A binder for this site on MopB, a molybdenum-pterin-binding protein from Neisseriaceae, faced a chemically mixed surface. Its strands and loops placed acidic and basic side chains among valines, leucines and glycines, so the binder had to cover nonpolar patches without stranding a charge or a backbone polar group. Every structure here was computed, and every effect on binding was judged from a model of the interface, without measurement.

Target sequence: MKTSARNRFGGIIQDVQTLNGVCEVTVQCGDTTIISQISPQAQARLQPKVGSGAVVMVKAPFIILMTEIEPLRLSAENVLHGTVVRLEKGAVNHTVMLELFDGLTVTATITLHSSENLDIHIGQKMAAVFNAANTILGVM

Starting nanobody: QVQLVESGGGLVQAEGSLRLSCLVSGDYDPDDSKGWYRQAPGKQREFVARIGYSGALYYADSVRGRFTISKDNSKKTLYLQMGSLQPEDTAVYYCRLAGTFTYWGQGTQVTVSS

The two are predicted to dock like this:
């Protein structure tokens, strides 16, 4: 598989739940879980099964980087805490890579202005935040 | 396609030493995190040691000071030097590559006798 999405979380399906027309698929990627949301039509087509291999894809611009979240509570299903390990400075965008505690990586693309406002630097602790609805699920 | 092949396991006396190797093949980022886990009979797989993306070294408390993790990117090999081995270190040792994907080796048996 080749894709322009920089975030491709490969793992094993741990749970599939459908409630009120929303199907959430939980994928275990090492010691980290990722939640993807798919339509009932996609669920019928893909027939995701617990124990099967899956990939959750999300584009780098869809990742929101945050610090000092509490006491704010977030609606996003995916809040991944990590440390900045790579910072690529472009003319208008910065690409930021976080490493999670188990070694998985998450890549965000943010504006230069946002990067300066967050004072992003190597070693900084941050959260990568994204909605399950902004992902694409691939099944094996 | 990434493949991980462990070697260097075997039977050793308590207080002895072993060096495990893990050959990594396929298309992967050489800076992606690499590490060792182990699973003893009747227990869950547990973390042993890891080299992070930045090169930082992490060890489980039970092995800190006795085990040393290292890598040689030119040989595509991850190492675990295990010293002062005790019977409780007996387990199948697994190599792991982590990045966007997680890959596991098949494991190598380490047995430490009294």
């Amino acid at each position: 598989m080749k894709t322009s999405a920089r975030n491709r979380f490969g793992g094993i399906i741990q749970d599939v739940q459908t409630l009120n027309g929303v199907c959430e698929v939980t994928v275990q990627c090492g010691d980290t879980t990722i939640i993807s949301q798919i339509s009932p039509q996609a669920q019928a087509r893909l027939q995701p099964k617990v124990g099967s291999g899956a990939v959750v894809m999300v584009k780098a611009p869809f990742i929101i980087l945050m610090t000092e979240i509490e006491p704010l509570r977030l609606s996003a299903e995916n809040v991944l805490h990590g440390t900045v390990v790579r910072l690529e400075k472009g003319a208008v965008n910065h690409t930021v890579m976080l490493e999670l505690f188990d070694g998985l990586t998450v890549t965000a693309t943010i504006t230069l202005h946002s990067s300066e406002n967050l004072d992003i630097h190597i070693g900084q602790k941050m959260a990568a935040v994204f909605n399950a609805a902004n992902t694409i699920l691939g099944v094996m | 396609q990434v493949q991980l092949v462990e070697s260097g396991g075997g039977l050793v006396q308590a207080e002895g030493s072993l060096r495990l190797s893990c050959l990594v093949s396929g298309d992967y980022d050489p800076d992606d995190s690499k590490g060792w886990y182990r699973q003893a009979p009747g227990k869950q797989r547990e973390f042993v040691a890891r080299i992070g993306y930045s090169g930082a070294l992490y060890y489980a408390d039970s092995v800190r000071g006795r085990f040393t993790i290292s890598k040689d990117n030119s040989k595509k090999t991850l190492y675990l030097q295990m010293g002062s081995l005790q019977p409780e270190d007996t387990a199948v040792y697994y190599c792991r590559l982590a990045g966007t994907f997680t890959y596991w080796g098949q494991g190598t048996q380490v047995t430490v006798s009294s």

Residues were numbered sequentially along each chain, without an antibody scheme. Each step made substitutions in the template, the best design up to that point, and was compared with it.

Step 1 changed alanine 56 to arginine, threonine 100 to histidine and threonine 102 to glycine, for a large predicted loss. Ala56 in CDR2 had made no lasting contact, while the CDR3 threonines had only grazed the target, near its Arg8 and Leu104. The variant could not be docked reliably, and those light contacts did not explain why.

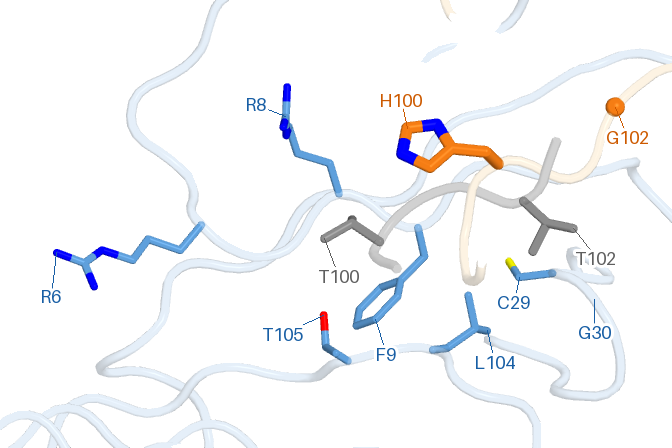
Threonine 100 to histidine and threonine 102 to glycine near target Arg8 and Leu104, with old side chains gray, new ones orange and target residues blue. The close-ups each come from a single predicted structure, whose polar contacts are dashed; a bond that most other predictions lack is treated as absent in the text.

In step 2, serine 33 to arginine and glycine 99 to alanine sent computed binding far down, leaving no credible complex. Ser33 in CDR1 had rested on target Gly103, and Gly99 in CDR3 had paired its backbone with target Thr105. Added bulk may have obstructed either close approach.

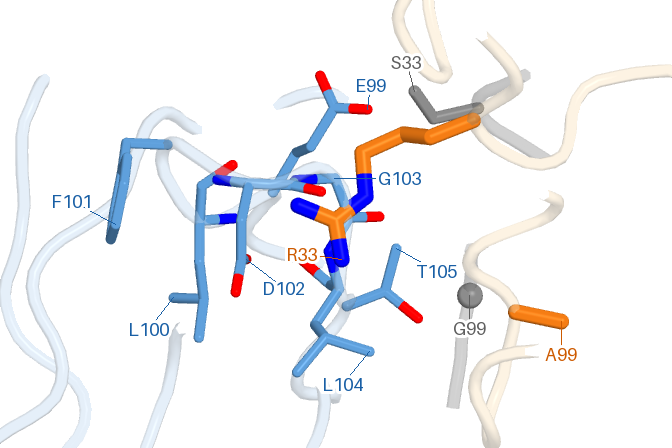
Serine 33 to arginine and glycine 99 to alanine beside target Gly103 and Thr105.

Step 3 combined alanine 98 to leucine, threonine 100 to arginine and phenylalanine 101 to aspartate, and was predicted to diminish binding greatly. Binder Ala98 had lain against target Gly103, and binder Phe101 against target Arg8, Gly10 and Val55. No dependable placement emerged. Trading that aromatic cover for a charge was one plausible cause.

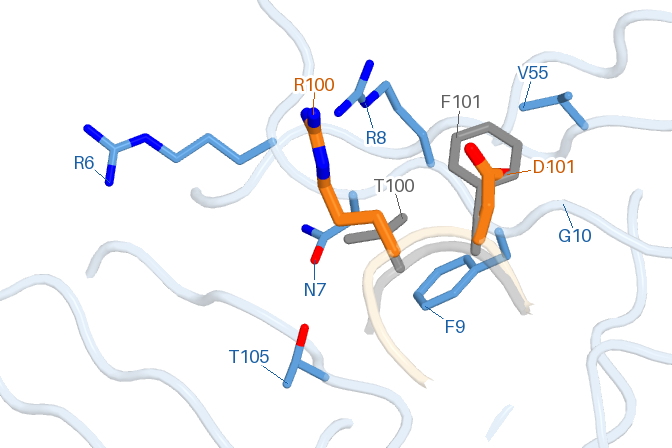
Threonine 100 to arginine and phenylalanine 101 to aspartate near target Arg8, Gly10 and Val55.

Threonine 102 to isoleucine, alone in step 4, gave a predicted gain. The threonine had brushed target Cys29, Gly30 and Leu104, whereas isoleucine packed against Leu104, probably a better match for that nonpolar side chain. Elsewhere, binder Tyr53 picked up target Arg86, and framework Tyr37 lost its hydrogen bond to target Asp31. This variant became the template.

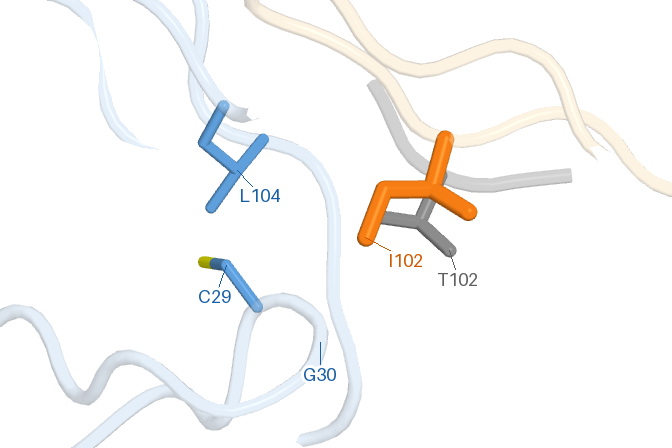
Threonine 102 to isoleucine with target Cys29, Gly30 and Leu104.

With arginine 96 to lysine in step 5, computed binding went down. This CDR3 arginine had both hydrogen-bonded to the backbone of target Asp102 and formed a salt bridge with its side chain. Lysine kept only the backbone bond, and binder Asp29 lost a salt bridge to target Arg86. Positive charge alone apparently could not replace the longer, forked guanidinium group.

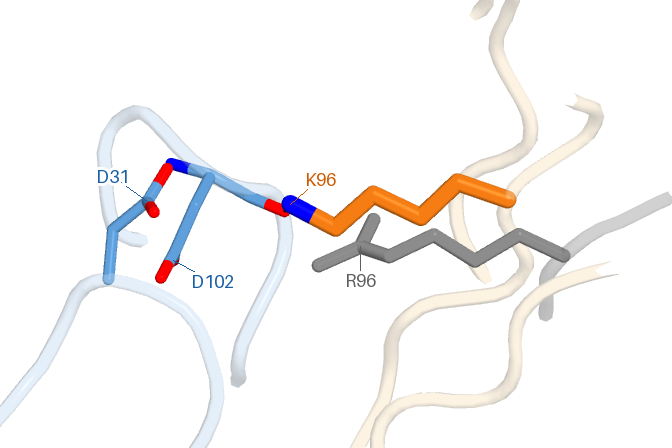
Arginine 96 to lysine with target Asp31 and Asp102.

Step 6 paired arginine 50 to lysine with alanine 98 to asparagine, and the predicted loss was large. Arg50 in CDR2 had linked target Glu99, by a salt bridge, with the backbone of target Phe101. Lysine may have been unable to span both, or asparagine may have crowded target Gly103, but the model gave no trustworthy complex to inspect.

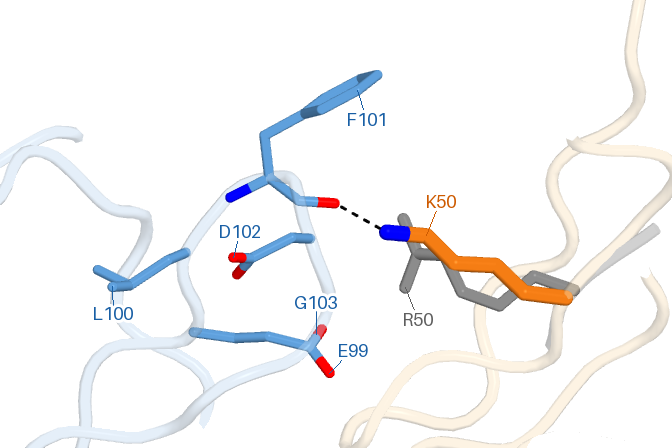
Arginine 50 to lysine near target Glu99 and Phe101.

Step 7, with serine 33 to alanine, tyrosine 53 to valine and serine 54 to valine, was predicted to boost binding. Ala33 stayed on target Gly103. In CDR2, Val53 gave up the tyrosine's contacts with target Val85, Arg86 and Met97, kept the backbone hydrogen bond to Glu99 and settled against Thr105. Val54 reached target Val85, where serine had made no lasting contact, so the valines seemed to share out the nonpolar surface.

Binder Tyr58 now packed on and hydrogen-bonded to target Glu99, while binder Arg50 lost its salt bridge there and leaned on Gly103. The binder's Asp29 salt bridge and Ala98 packing also lapsed. No substitution could be credited separately, and all three entered the template.

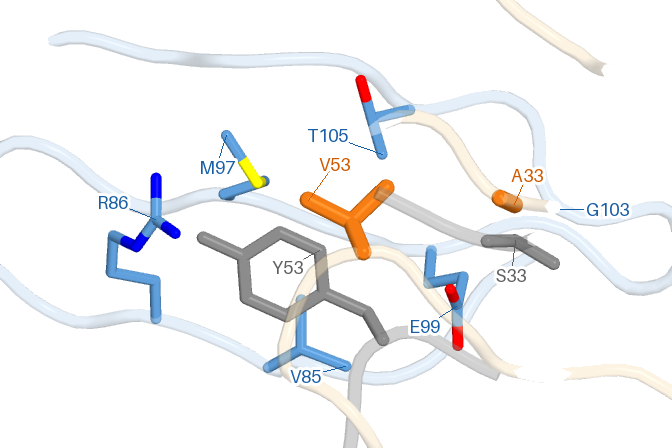
Tyrosine 53 to valine and serine 33 to alanine with target Val85, Glu99, Gly103 and Thr105.

Lysine 34 to valine and alanine 56 to threonine brought a predicted gain in step 8, and both were carried forward. Neither position, in CDR1 and CDR2 respectively, held a persistent target contact before or after, so contacts did not explain the result. These β-branched residues may have steadied the nanobody's own structure.

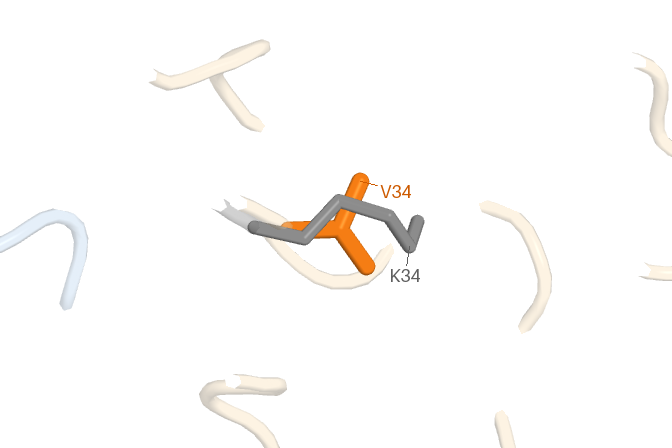
Lysine 34 to valine, with no target residue close enough to draw.

In step 9, valine 53 to tryptophan, tyrosine 58 to histidine and arginine 96 to asparagine drove computed binding sharply down. The original residues had hydrogen-bonded to target Glu99 and Asp102, and the variant found no convincing position. The shorter histidine and asparagine may have fallen short of their partners.

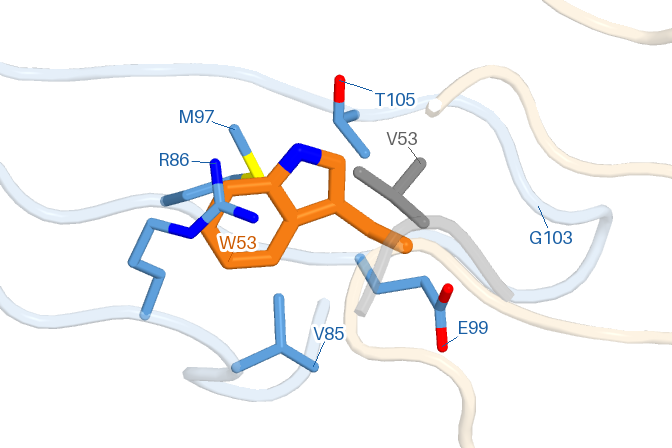
Valine 53 to tryptophan near target Val85, Glu99 and Thr105.

Step 10 changed alanine 98 to serine and glycine 99 to glutamine, with a predicted loss. Both binder positions had only skimmed target Leu104; serine still did, but glutamine made no lasting contact. Binder Arg96 gained a salt bridge to target Asp31, yet the new polar groups found no partners of their own on the target.

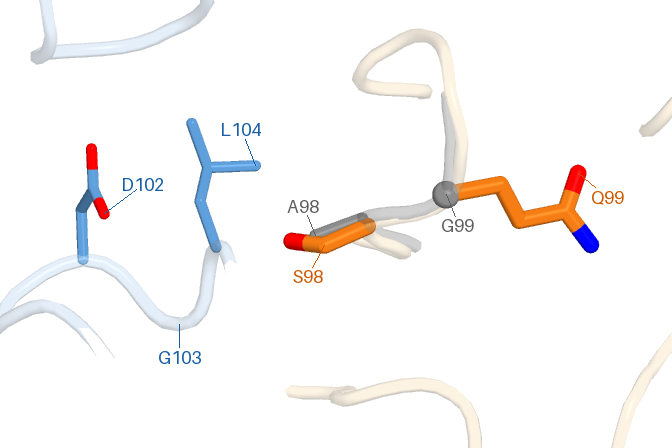
Alanine 98 to serine and glycine 99 to glutamine beside target Gly103 and Leu104.

Valine 54 to leucine, glycine 99 to asparagine and isoleucine 102 to proline made up step 11, which was predicted to diminish binding severely. Val54 had packed on target Val85 and Arg86, while the other two now lay only lightly against Leu104. The binding mode became uncertain, perhaps because proline and the loss of glycine reshaped CDR3.

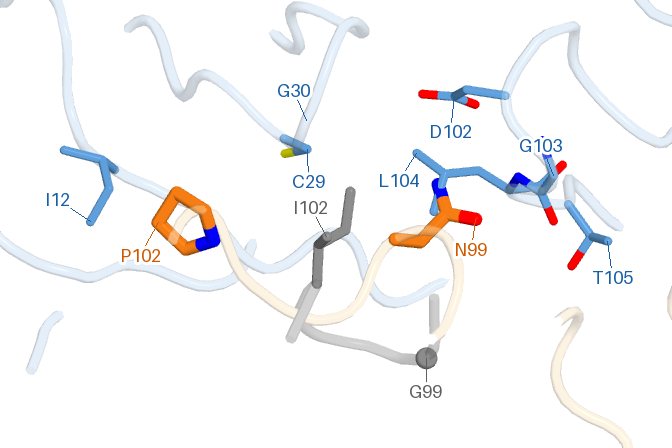
Isoleucine 102 to proline and glycine 99 to asparagine near target Gly30 and Leu104.

Step 12 tested arginine 96 to valine alone, and computed binding fell steeply. The hydrogen bond to the backbone of target Asp102 disappeared, with no stable contact in its place. Valine is short and has no side-chain donor, which suggested that this position needed both reach and hydrogen bonding.

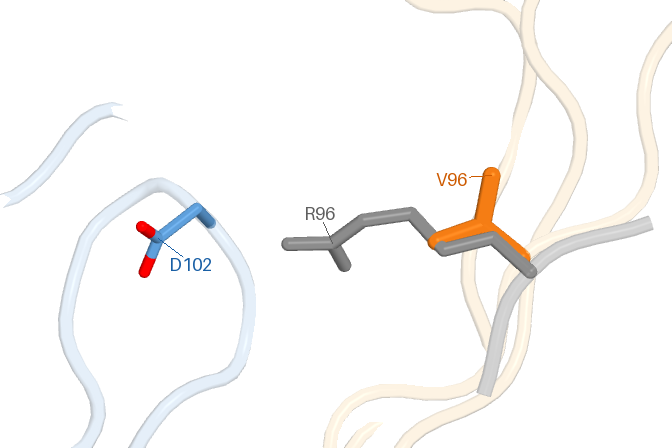
Arginine 96 to valine with target Asp102.

Glycine 99 to methionine produced a predicted loss in step 13. Either residue merely grazed target Leu104, so the contacts offered no explanation. The loop may have depended on glycine's backbone freedom, consistent with the other replacements tried there.

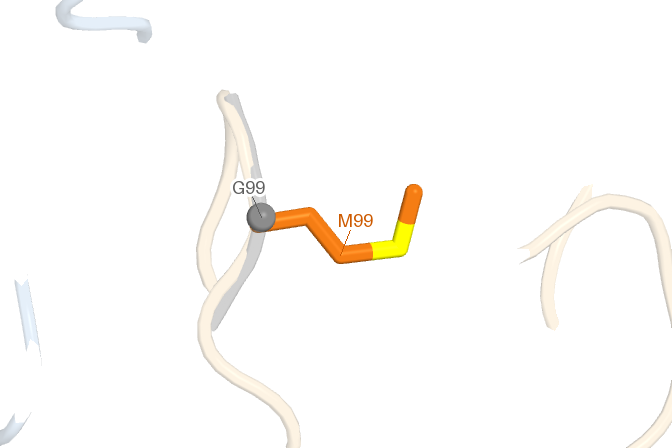
Glycine 99 to methionine, with no target residue within drawing range.

For step 14, arginine 96 to lysine, threonine 100 to glutamate and phenylalanine 101 to histidine gave a large predicted loss and no reliable complex. In the template, binder Thr100 hydrogen-bonded to target Arg8, packed on Arg8 and Val55, and paired backbones with Gly10. Binder Phe101 covered Gly10 and Val55. More polar replacements probably suited this patch poorly, though the lysine had already been unfavorable alone.

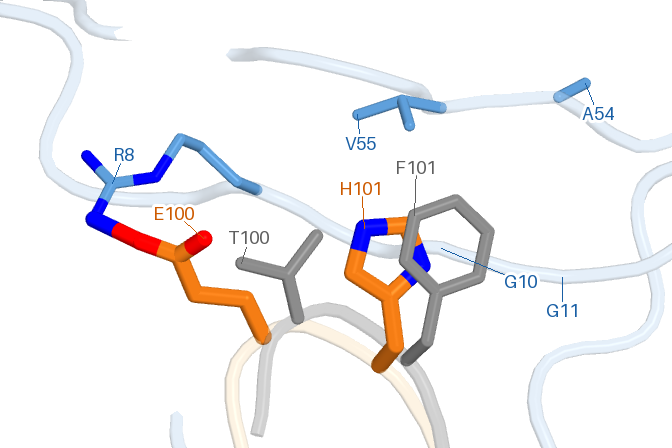
Threonine 100 to glutamate and phenylalanine 101 to histidine near target Arg8, Gly10 and Val55.

Computed binding went far down in step 15, with arginine 96 to glutamine and isoleucine 102 to tyrosine. Glutamine lost the hydrogen bond to target Asp102, whose backbone binder Arg50 now engaged. Tyrosine packed on target Cys29, Gly30 and Leu104 and hydrogen-bonded to the Leu104 backbone, but the nanobody shifted and its Thr100 left target Val55. Richer local contact thus did not ensure a better interface.

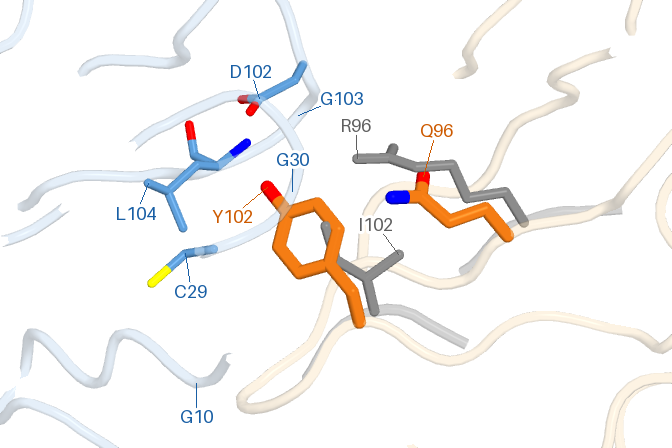
Isoleucine 102 to tyrosine and arginine 96 to glutamine with target Gly30, Asp102 and Leu104.

Step 16 introduced arginine 50 to leucine, tyrosine 58 to lysine and threonine 100 to arginine, at a large predicted loss. Leucine could not reproduce the hydrogen bond to the target Phe101 backbone, lysine removed the ring on target Glu99, and the new arginine risked repelling target Arg8. Any of these might explain why docking was inconclusive.

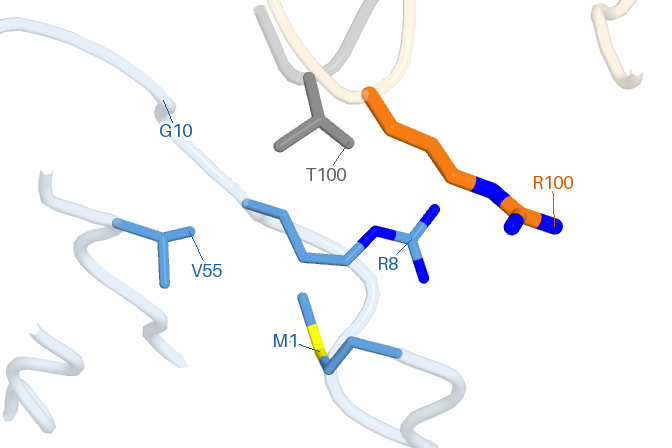
Threonine 100 to arginine near target Arg8, Gly10 and Val55.

Glycine 52 to phenylalanine, valine 53 to isoleucine and arginine 96 to phenylalanine were predicted to diminish binding greatly in step 17, and no well-defined complex formed. Binder Gly52 had just touched target Glu99, so a ring there may have disturbed the neighboring Val53 backbone bond. Position 96 also lost its side-chain donor.

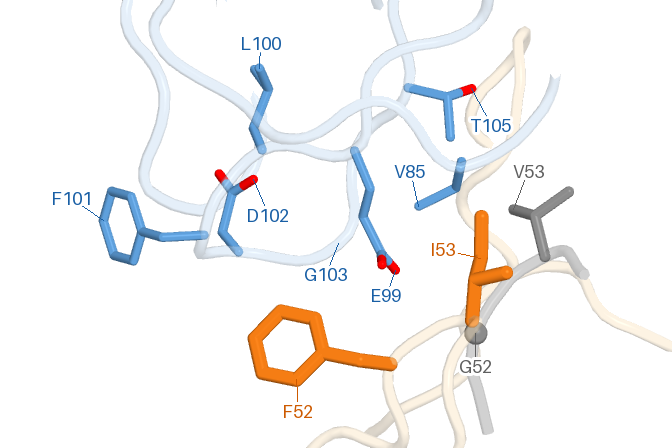
Valine 53 to isoleucine and glycine 52 to phenylalanine near target Glu99 and Thr105.

In step 18, valine 54 to glycine, arginine 96 to leucine and glycine 99 to valine lowered computed binding sharply. They removed the side chains that had met target Val85 and Asp102 and probably stiffened CDR3 beside Leu104. With no secure placement, their effects could not be separated.

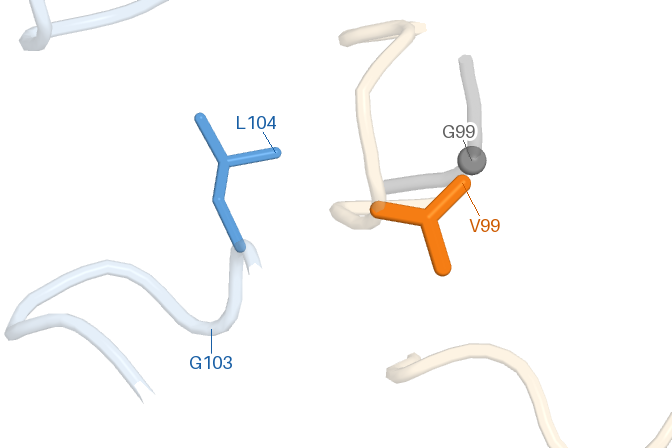
Glycine 99 to valine beside target Gly103 and Leu104.

The best design was the template from step 8, carrying Ala33, Val34, Val53, Val54, Thr56 and Ile102. It showed a large predicted gain over the start, with a confidently modelled interface.

Final nanobody: QVQLVESGGGLVQAEGSLRLSCLVSGDYDPDDAVGWYRQAPGKQREFVARIGVVGTLYYADSVRGRFTISKDNSKKTLYLQMGSLQPEDTAVYYCRLAGTFIYWGQGTQVTVSS

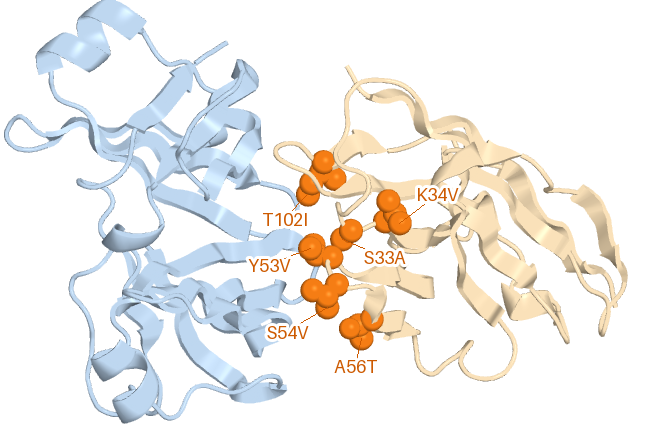
The final complex, with the target pale blue, the binder pale orange and side chains differing from the start as orange spheres.

Overall, the predictions favored a binder that hydrogen-bonded to the target's exposed backbone and covered the nearby surface with mostly compact side chains. Arg96, reaching the backbone of target Asp102, had the clearest support, since lysine and valine each fared worse alone. Binder Arg50 bonded to the backbone of target Phe101, and Tyr58 and the Val53 backbone held target Glu99. Binder Thr100 and Phe101 covered the target's Arg8, Gly10 and Val55 patch. These other roles rested on modelled contacts and combined substitutions.

For packing, the predictions favored a small residue at binder position 33 against target Gly103, valines at 53 and 54 against target Thr105 and Val85, and isoleucine at 102 near target Leu104. Val34 and Thr56 helped as a pair without steady contact. The changes to avoid were replacing binder Arg96 or Gly99 and, less certainly, putting charge at binder positions 100 and 101 or bulk at 33, 52 and 98.